The target was a DUF2922 domain-containing protein from Eubacteriales.

Target sequence: MVEKSLVMGFENELGKKVNVSVKDVIDEVTSDKANEIMDLIVSKKVFKTDGGFLVKKVSCGIVTKETTEISIR

Starting nanobody, numbered sequentially rather than by an antibody scheme: QLQLVESGGGLVQPGGSLRLSCEASGFTSGIILTYWYRQAPGKQRELVAFITSDGRIEYADSVKGRFTISRDNAKNTVYLQMNSLRPEDTAIYYCVTIVRESGDYYAYWGKGTPVTVSS

Folding the sequences together gives this model.
Amino acid sequence: MVEKSLVMGFENELGKKVNVSVKDVIDEVTSDKANEIMDLIVSKKVFKTDGGFLVKKVSCGIVTKETTEISIR
Amino acid sequence: QLQLVESGGGLVQPGGSLRLSCEASGFTSGIILTYWYRQAPGKQRELVAFITSDGRIEYADSVKGRFTISRDNAKNTVYLQMNSLRPEDTAIYYCVTIVRESGDYYAYWGKGTPVTVSS
Repeated sequence: MVEKSLVMGFENELGKKVNVSVKDVIDEVTSDKANEIMDLIVSKKVFKTDGGFLVKKVSCGIVTKETTEISIR
Repeated sequence: QLQLVESGGGLVQPGGSLRLSCEASGFTSGIILTYWYRQAPGKQRELVAFITSDGRIEYADSVKGRFTISRDNAKNTVYLQMNSLRPEDTAIYYCVTIVRESGDYYAYWGKGTPVTVSS
């Protein structure tokens, strides 16, 4: 089973790194779509973490996980 | 399985109304933000409205006074009431929900619900 996640990295007001992840990305995520979502999160101050609002985009990437089940007896 | 399902789209005449729903299936709690964006063919994505868990609401200038966002926490559903619809509101409408689970943040978005405003 292959799972893709979009991981959007931010920095909050205390300088701490905070990730917001999109699980099970089915369609290709373009750079423009990811940047737009991240820009909305930062510019609109849409939610507050324990260290304050997310104020800076730091990173963005696709993480792919493949799981092969091994039978248990 | 956690999913967002948009519904309520359709064909409507100018001046009409539609109510969109964004249901967060499989969630129990932890929702901190839901927002709607829309995209018409050949156009950029546009933020329409958002609502936070503490009740802060904002609208894009293009929809202020015509659209109302609301939330039913018991159903994990956010609604977008769209009144006085215009042809320029024609787009696919998507919702995005951000949750906090076990100290981490996750975003979910659905496949969209199409809205067509024309005679």

All structures and binding effects here are model predictions, and experiments might show otherwise.

## Variant 1: A107→Y

With A107→Y in CDR3, the predicted interface was about as good as the starting one. Tyrosine kept alanine's backbone hydrogen bond to target S21 and added packing against target M8, V22, I37 and I41, while binder F50 lost target K44. The contacts did not explain why the extra packing brought no gain. The starting sequence remained the working design.

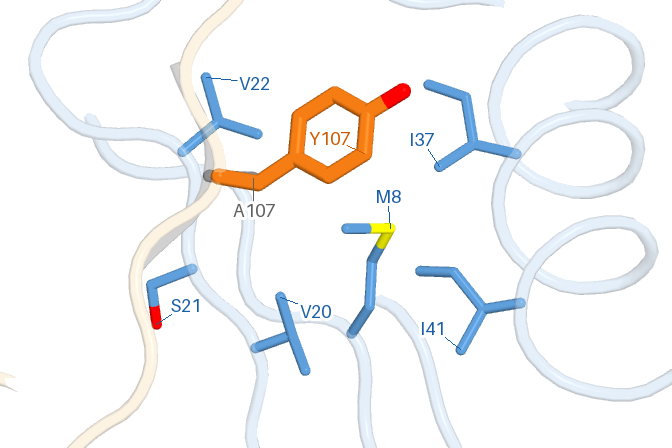
A107→Y, with the old side chain gray, the new one orange, and target M8, V20, S21, V22, I37 and I41 blue. These views use one predicted model apiece and draw its polar contacts as dashes; the text counts only contacts that most of the models share.

## Variant 2: L33→I, E58→N, R100→S

Combining L33→I, E58→N and R100→S, one in each CDR, was predicted to be unfavorable. Isoleucine reached target F47 as well as V46, but asparagine gave up a faint contact with target K44, and serine lost arginine's salt bridge to target D50. Binder R45 also sat near the like-charged target K33. Poorer electrostatics may have contributed, though no edit was isolated. All three were dropped.

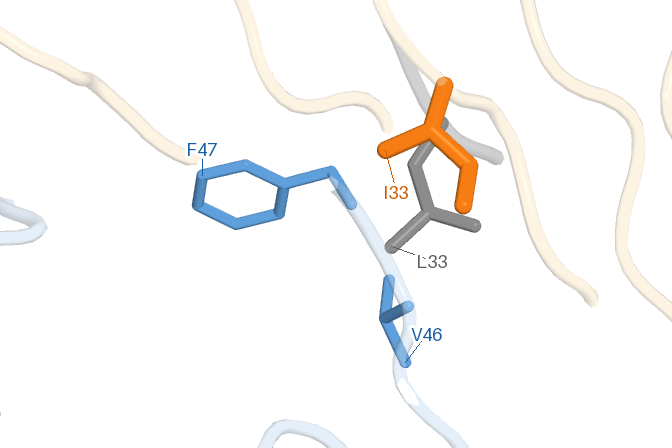
L33→I beside target V46 and F47.

## Variant 3: Y106→T

The CDR3 variant Y106→T was modelled as a worse binder than the working design and was set aside. Tyrosine had lain against target S21 and K23, whereas the shorter threonine reached only K23. Binder Y35, F50 and I98 also lost contacts, which a new one between binder L33 and target F47 apparently did not offset.

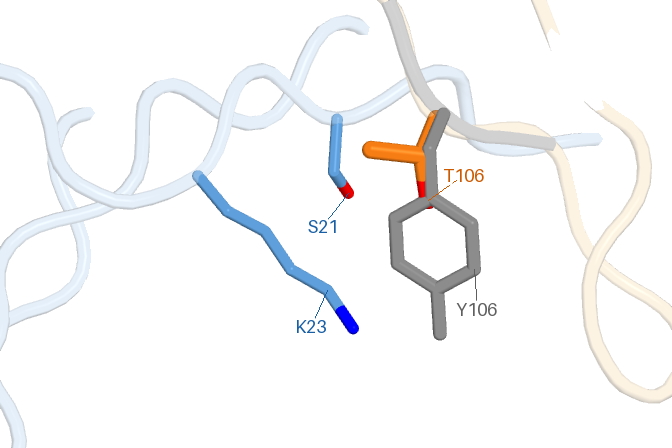
Y106→T beside target S21 and K23.

## Variant 4: A107→L

With A107→L introduced, predicted affinity rose. Leucine preserved the backbone hydrogen bond to target S21 and added side-chain contact with V20 and V22 on the same target strand. A branched hydrocarbon probably suited these valines, covering nonpolar surface that alanine could not reach. This became the working design.

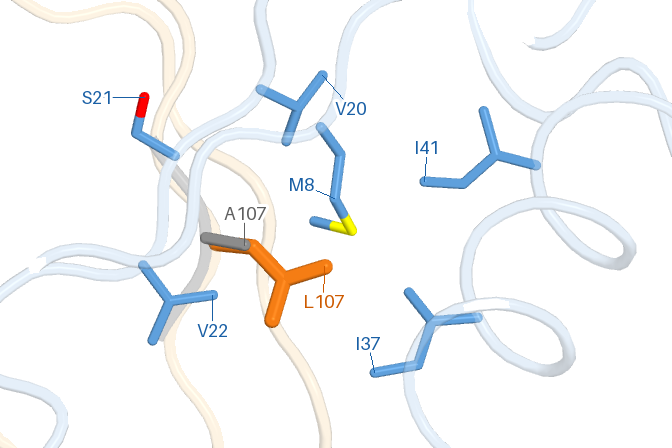
A107→L among target M8, V20, S21, V22, I37 and I41.

## Variant 5: L107→R

The L107→R edit severely compromised predicted affinity. Leucine had rested on target V20 and V22, but the arginine variant could not be placed reliably, so its contacts were unknown. A long, charged side chain would plausibly be costly to bury in such hydrophobic surroundings. Leucine stayed.

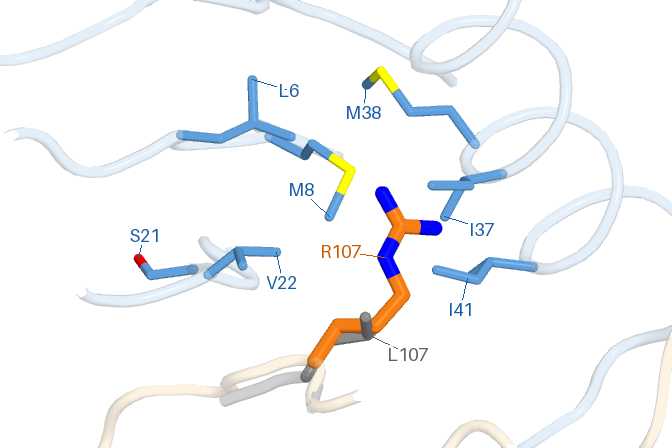
L107→R laid onto the earlier design's pose, near target M8, V22, I37 and I41.

## Variant 6: L33→D

When L33→D was applied in CDR1, binding was expected to weaken. Leucine had packed against target V46, while aspartate only grazed target V46 and F47. Although binder Y35 picked up target V46, a short, charged side chain was probably a poor match for this nonpolar patch. The edit was dropped.

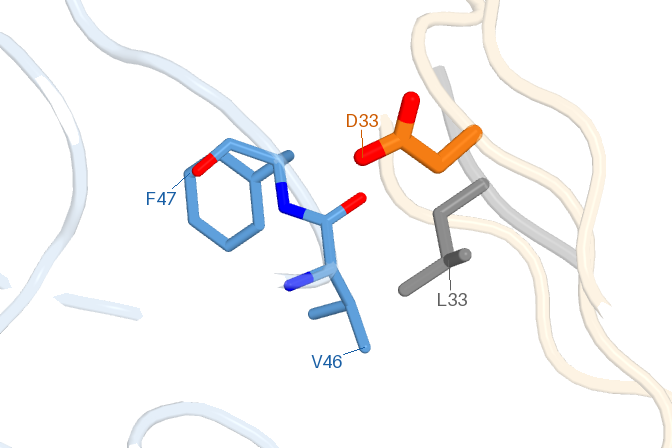
L33→D beside target V46 and F47.

## Variant 7: L33→F, R56→L, Y105→D

With L33→F, R56→L and Y105→D, the predicted interface was far worse than the working design's. Phenylalanine added target L40, but leucine in CDR2 lost arginine's hydrogen bond to the target K45 backbone, and aspartate in CDR3 lost target V18 and T49. Salt bridges from binder R100 and E101 to target D50 and K23 disappeared, while one formed between binder E58 and target K44. No single edit could be blamed, and none was kept.

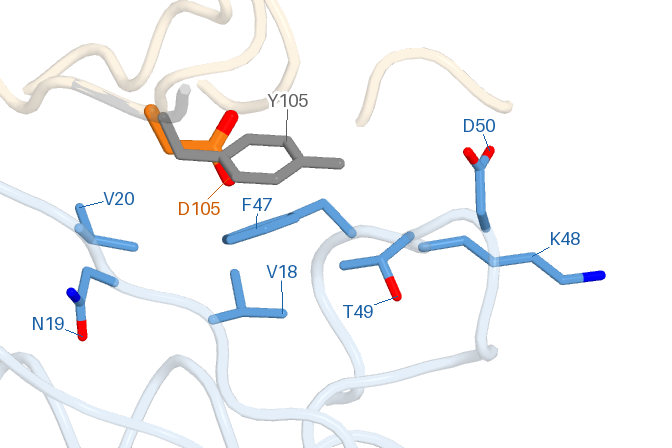
Y105→D near target V18, V20, F47, T49 and D50.

## Variant 8: I98→V

I98→V in CDR3 had essentially no predicted effect. Valine, one carbon smaller, kept target F47 but no longer reached target I41, suggesting that this contact contributed little. The working design retained isoleucine.

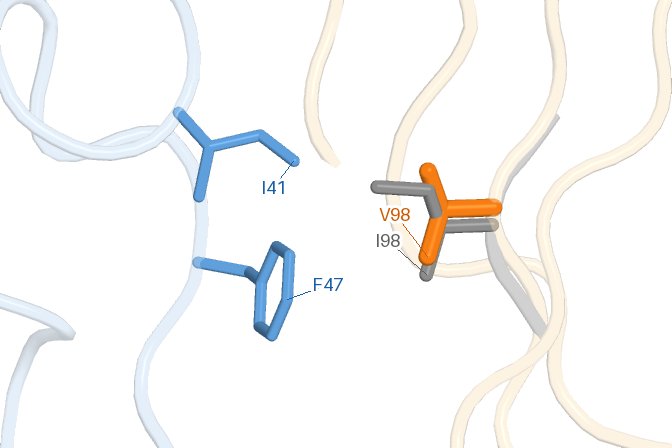
I98→V beside target I41 and F47.

## Variant 9: I32→F, L33→F, Y106→T

The variant carrying I32→F, L33→F and Y106→T was predicted to bind about as well as the working design. Binder position 32 still touched target F47, F33 added target L40, and T106 lost target S21. In CDR2, F50, T52 and E58 gained target L40, V46 and K44, respectively. Since Y106→T alone had been unfavorable, gains and losses may have cancelled. The edits were not adopted.

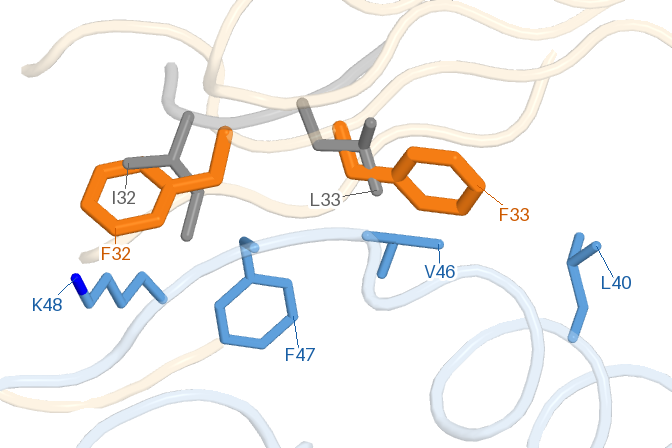
L33→F and I32→F near target L40, V46, F47 and K48.

## Variant 10: Y35→M, Y105→L, L107→Q

With Y35→M, Y105→L and L107→Q introduced, computed affinity fell sharply. The original side chains had covered hydrophobic target residues, including L40 on a helix and V18, V20 and V22 on a strand. No reliable binding arrangement emerged for the variant. Removing two rings and making position 107 polar may each have hurt, but their effects could not be separated. All were discarded.

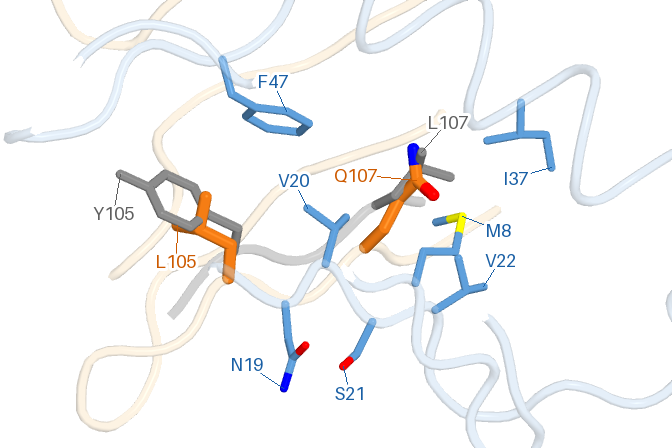
Y105→L and L107→Q with target M8, V20, V22, I37 and F47.

## Variant 11: Y108→V

The CDR3 edit Y108→V left predicted affinity about the same. Tyrosine had only brushed target K23, and valine made no lasting contact, so this side chain seemed peripheral to the interface. The working design kept tyrosine.

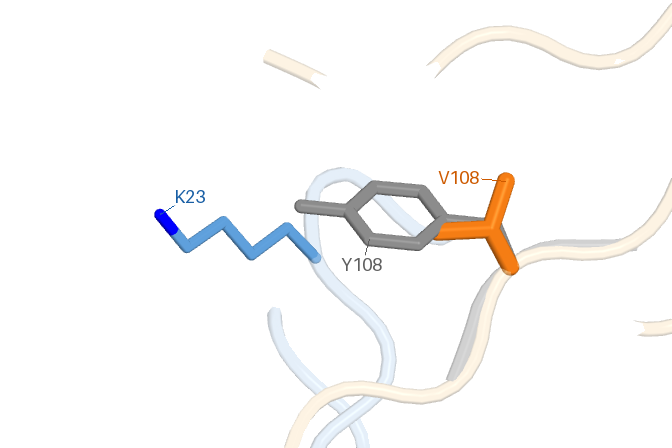
Y108→V beside target K23.

## Variant 12: Y105→T

When Y105→T was applied, binding was expected to weaken greatly. Threonine kept the backbone hydrogen bond to target S21 and contact with target V20 and F47, but lost target V18 and T49. Binder R100 also lost its salt bridge to target D50. The large ring probably served to span the target's strand and neighboring loop. Tyrosine stayed.

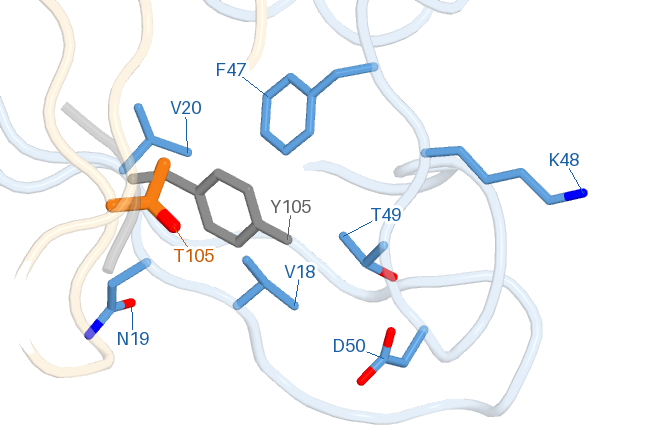
Y105→T near target V18, V20, F47, T49 and D50.

## Variant 13: L33→F

With L33→F alone, the predicted interface was better than the working design's. Phenylalanine kept leucine's contact with target V46 and extended to L40 on the target helix. Binder T52 also gained target V46, and binder E58 formed a salt bridge with target K44. The larger nonpolar side chain seemingly filled the space between helix and loop more fully. The edit joined A107→L in the working design.

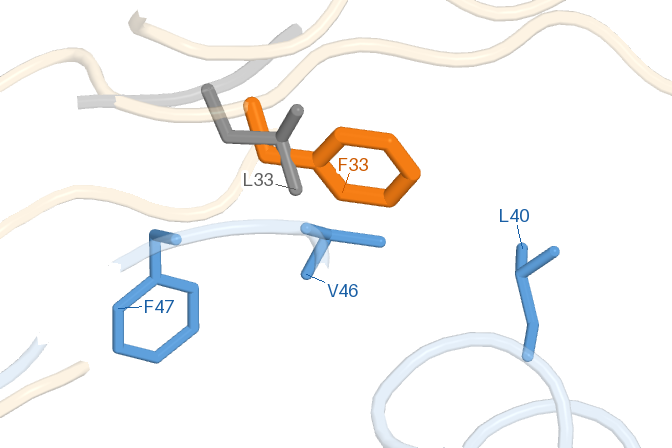
L33→F beside target L40, V46 and F47.

## Variant 14: T28→V, I32→V, V99→S

Together, T28→V and I32→V in CDR1 and V99→S in CDR3 were predicted to be favorable. Positions 28 and 99 had no stable target contact before or after, and position 32 stayed against target F47. Elsewhere, binder I98 gained target V20 and binder W109 gained target V29. The loops may have settled differently, but the edited residues' own contacts did not explain the gain. All three were carried forward.

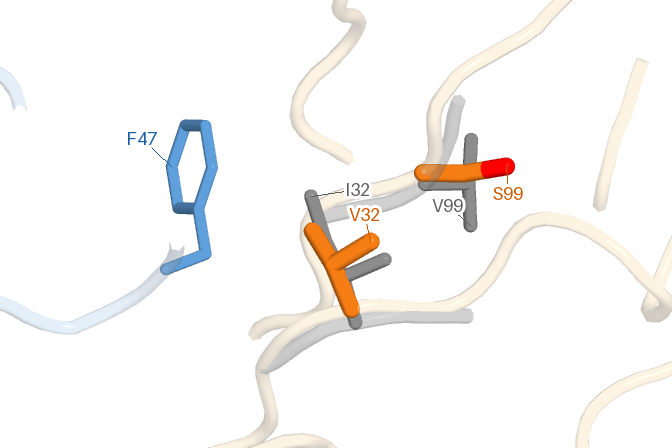
I32→V and V99→S with target F47.

## Variant 15: F33→Y

The F33→Y variant was modelled as a far worse binder than the working design. Tyrosine held target V46 but lost target L40, while binder T52 and I98 lost target V46 and V20, respectively. The added hydroxyl may have been too polar or bulky for this site, displacing the ring. Phenylalanine stayed.

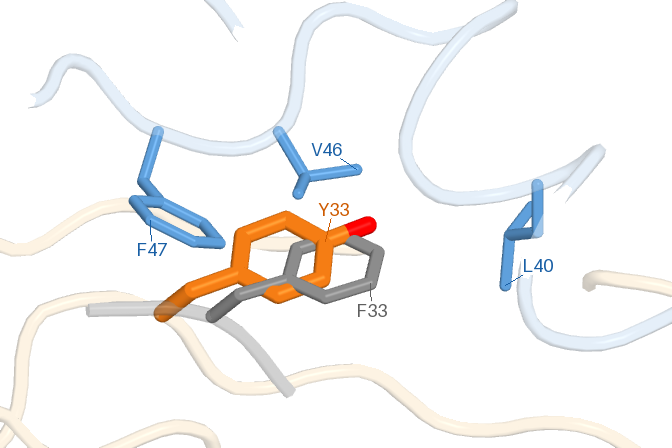
F33→Y beside target L40, V46 and F47.

## Variant 16: L107→T

With L107→T introduced, predicted affinity fell. Threonine kept the backbone bond to target S21 and contact with target V22, but neither it nor binder I98 still reached target V20. Being smaller and more polar, it probably covered the strand less well than leucine, which was retained.

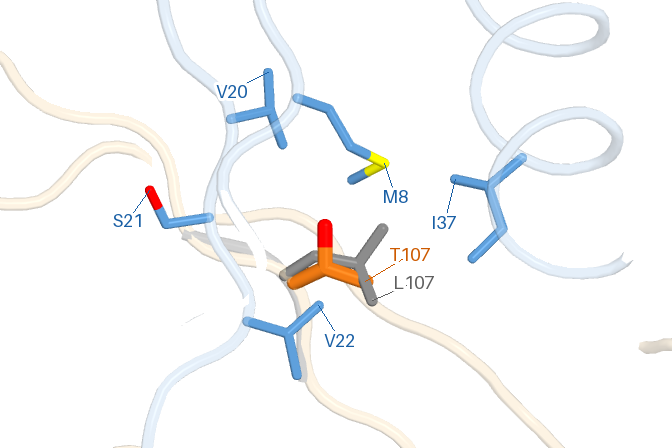
L107→T among target M8, V20, S21, V22 and I37.

## Variant 17: V32→I

The V32→I edit, restoring the starting residue, left predicted affinity roughly unchanged. Both side chains lay against target F47, although binder I98 lost target V20 in the variant. This suggested that neither I32→V nor that contact alone explained the gain in variant 14. Valine stayed.

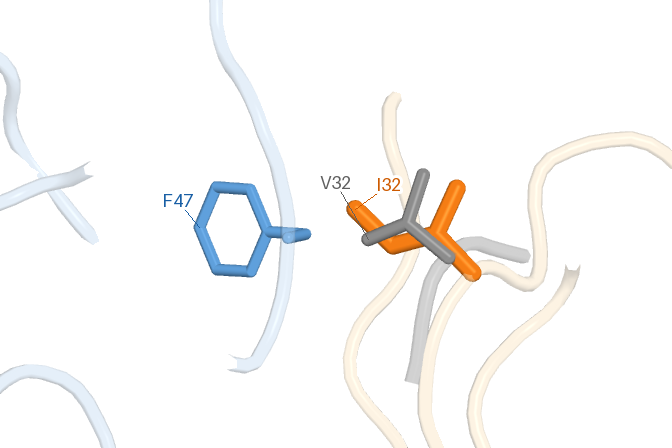
V32→I beside target F47.

## Overall best design

The best design was variant 14, carrying T28→V, I32→V, L33→F, V99→S and A107→L. It was predicted to bind far better than the starting nanobody, with a confidently modelled interface.

Final sequence: QLQLVESGGGLVQPGGSLRLSCEASGFVSGIVFTYWYRQAPGKQRELVAFITSDGRIEYADSVKGRFTISRDNAKNTVYLQMNSLRPEDTAIYYCVTISRESGDYYLYWGKGTPVTVSS

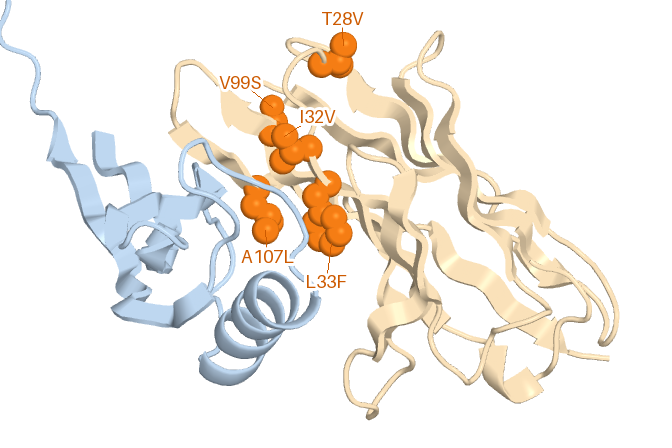
The final complex, with the target pale blue, the binder pale orange, and side chains that differ from the start as orange spheres.

## What the target wanted

The predictions favored a CDR3 that paired its backbone with target S21 and covered the nonpolar surface around it. Tyrosine did best at binder position 105 and beat threonine at 106, while leucine did best at 107. In CDR1, position 33 favored phenylalanine against target L40 and V46. Salt bridges from binder R45, E58 and R100 to target E36, K44 and D50 accompanied this packing, though none was tested alone. Binder positions 32, 98 and 108 tolerated the hydrophobic swaps tried.

The predictions argued against charge or added polarity at binder positions 33 and 107, even a single hydroxyl on F33, and against small polar replacements for Y105 or Y106. Bulk alone was not enough: tyrosine at 107 reached more of the target than leucine, yet only leucine improved predicted binding.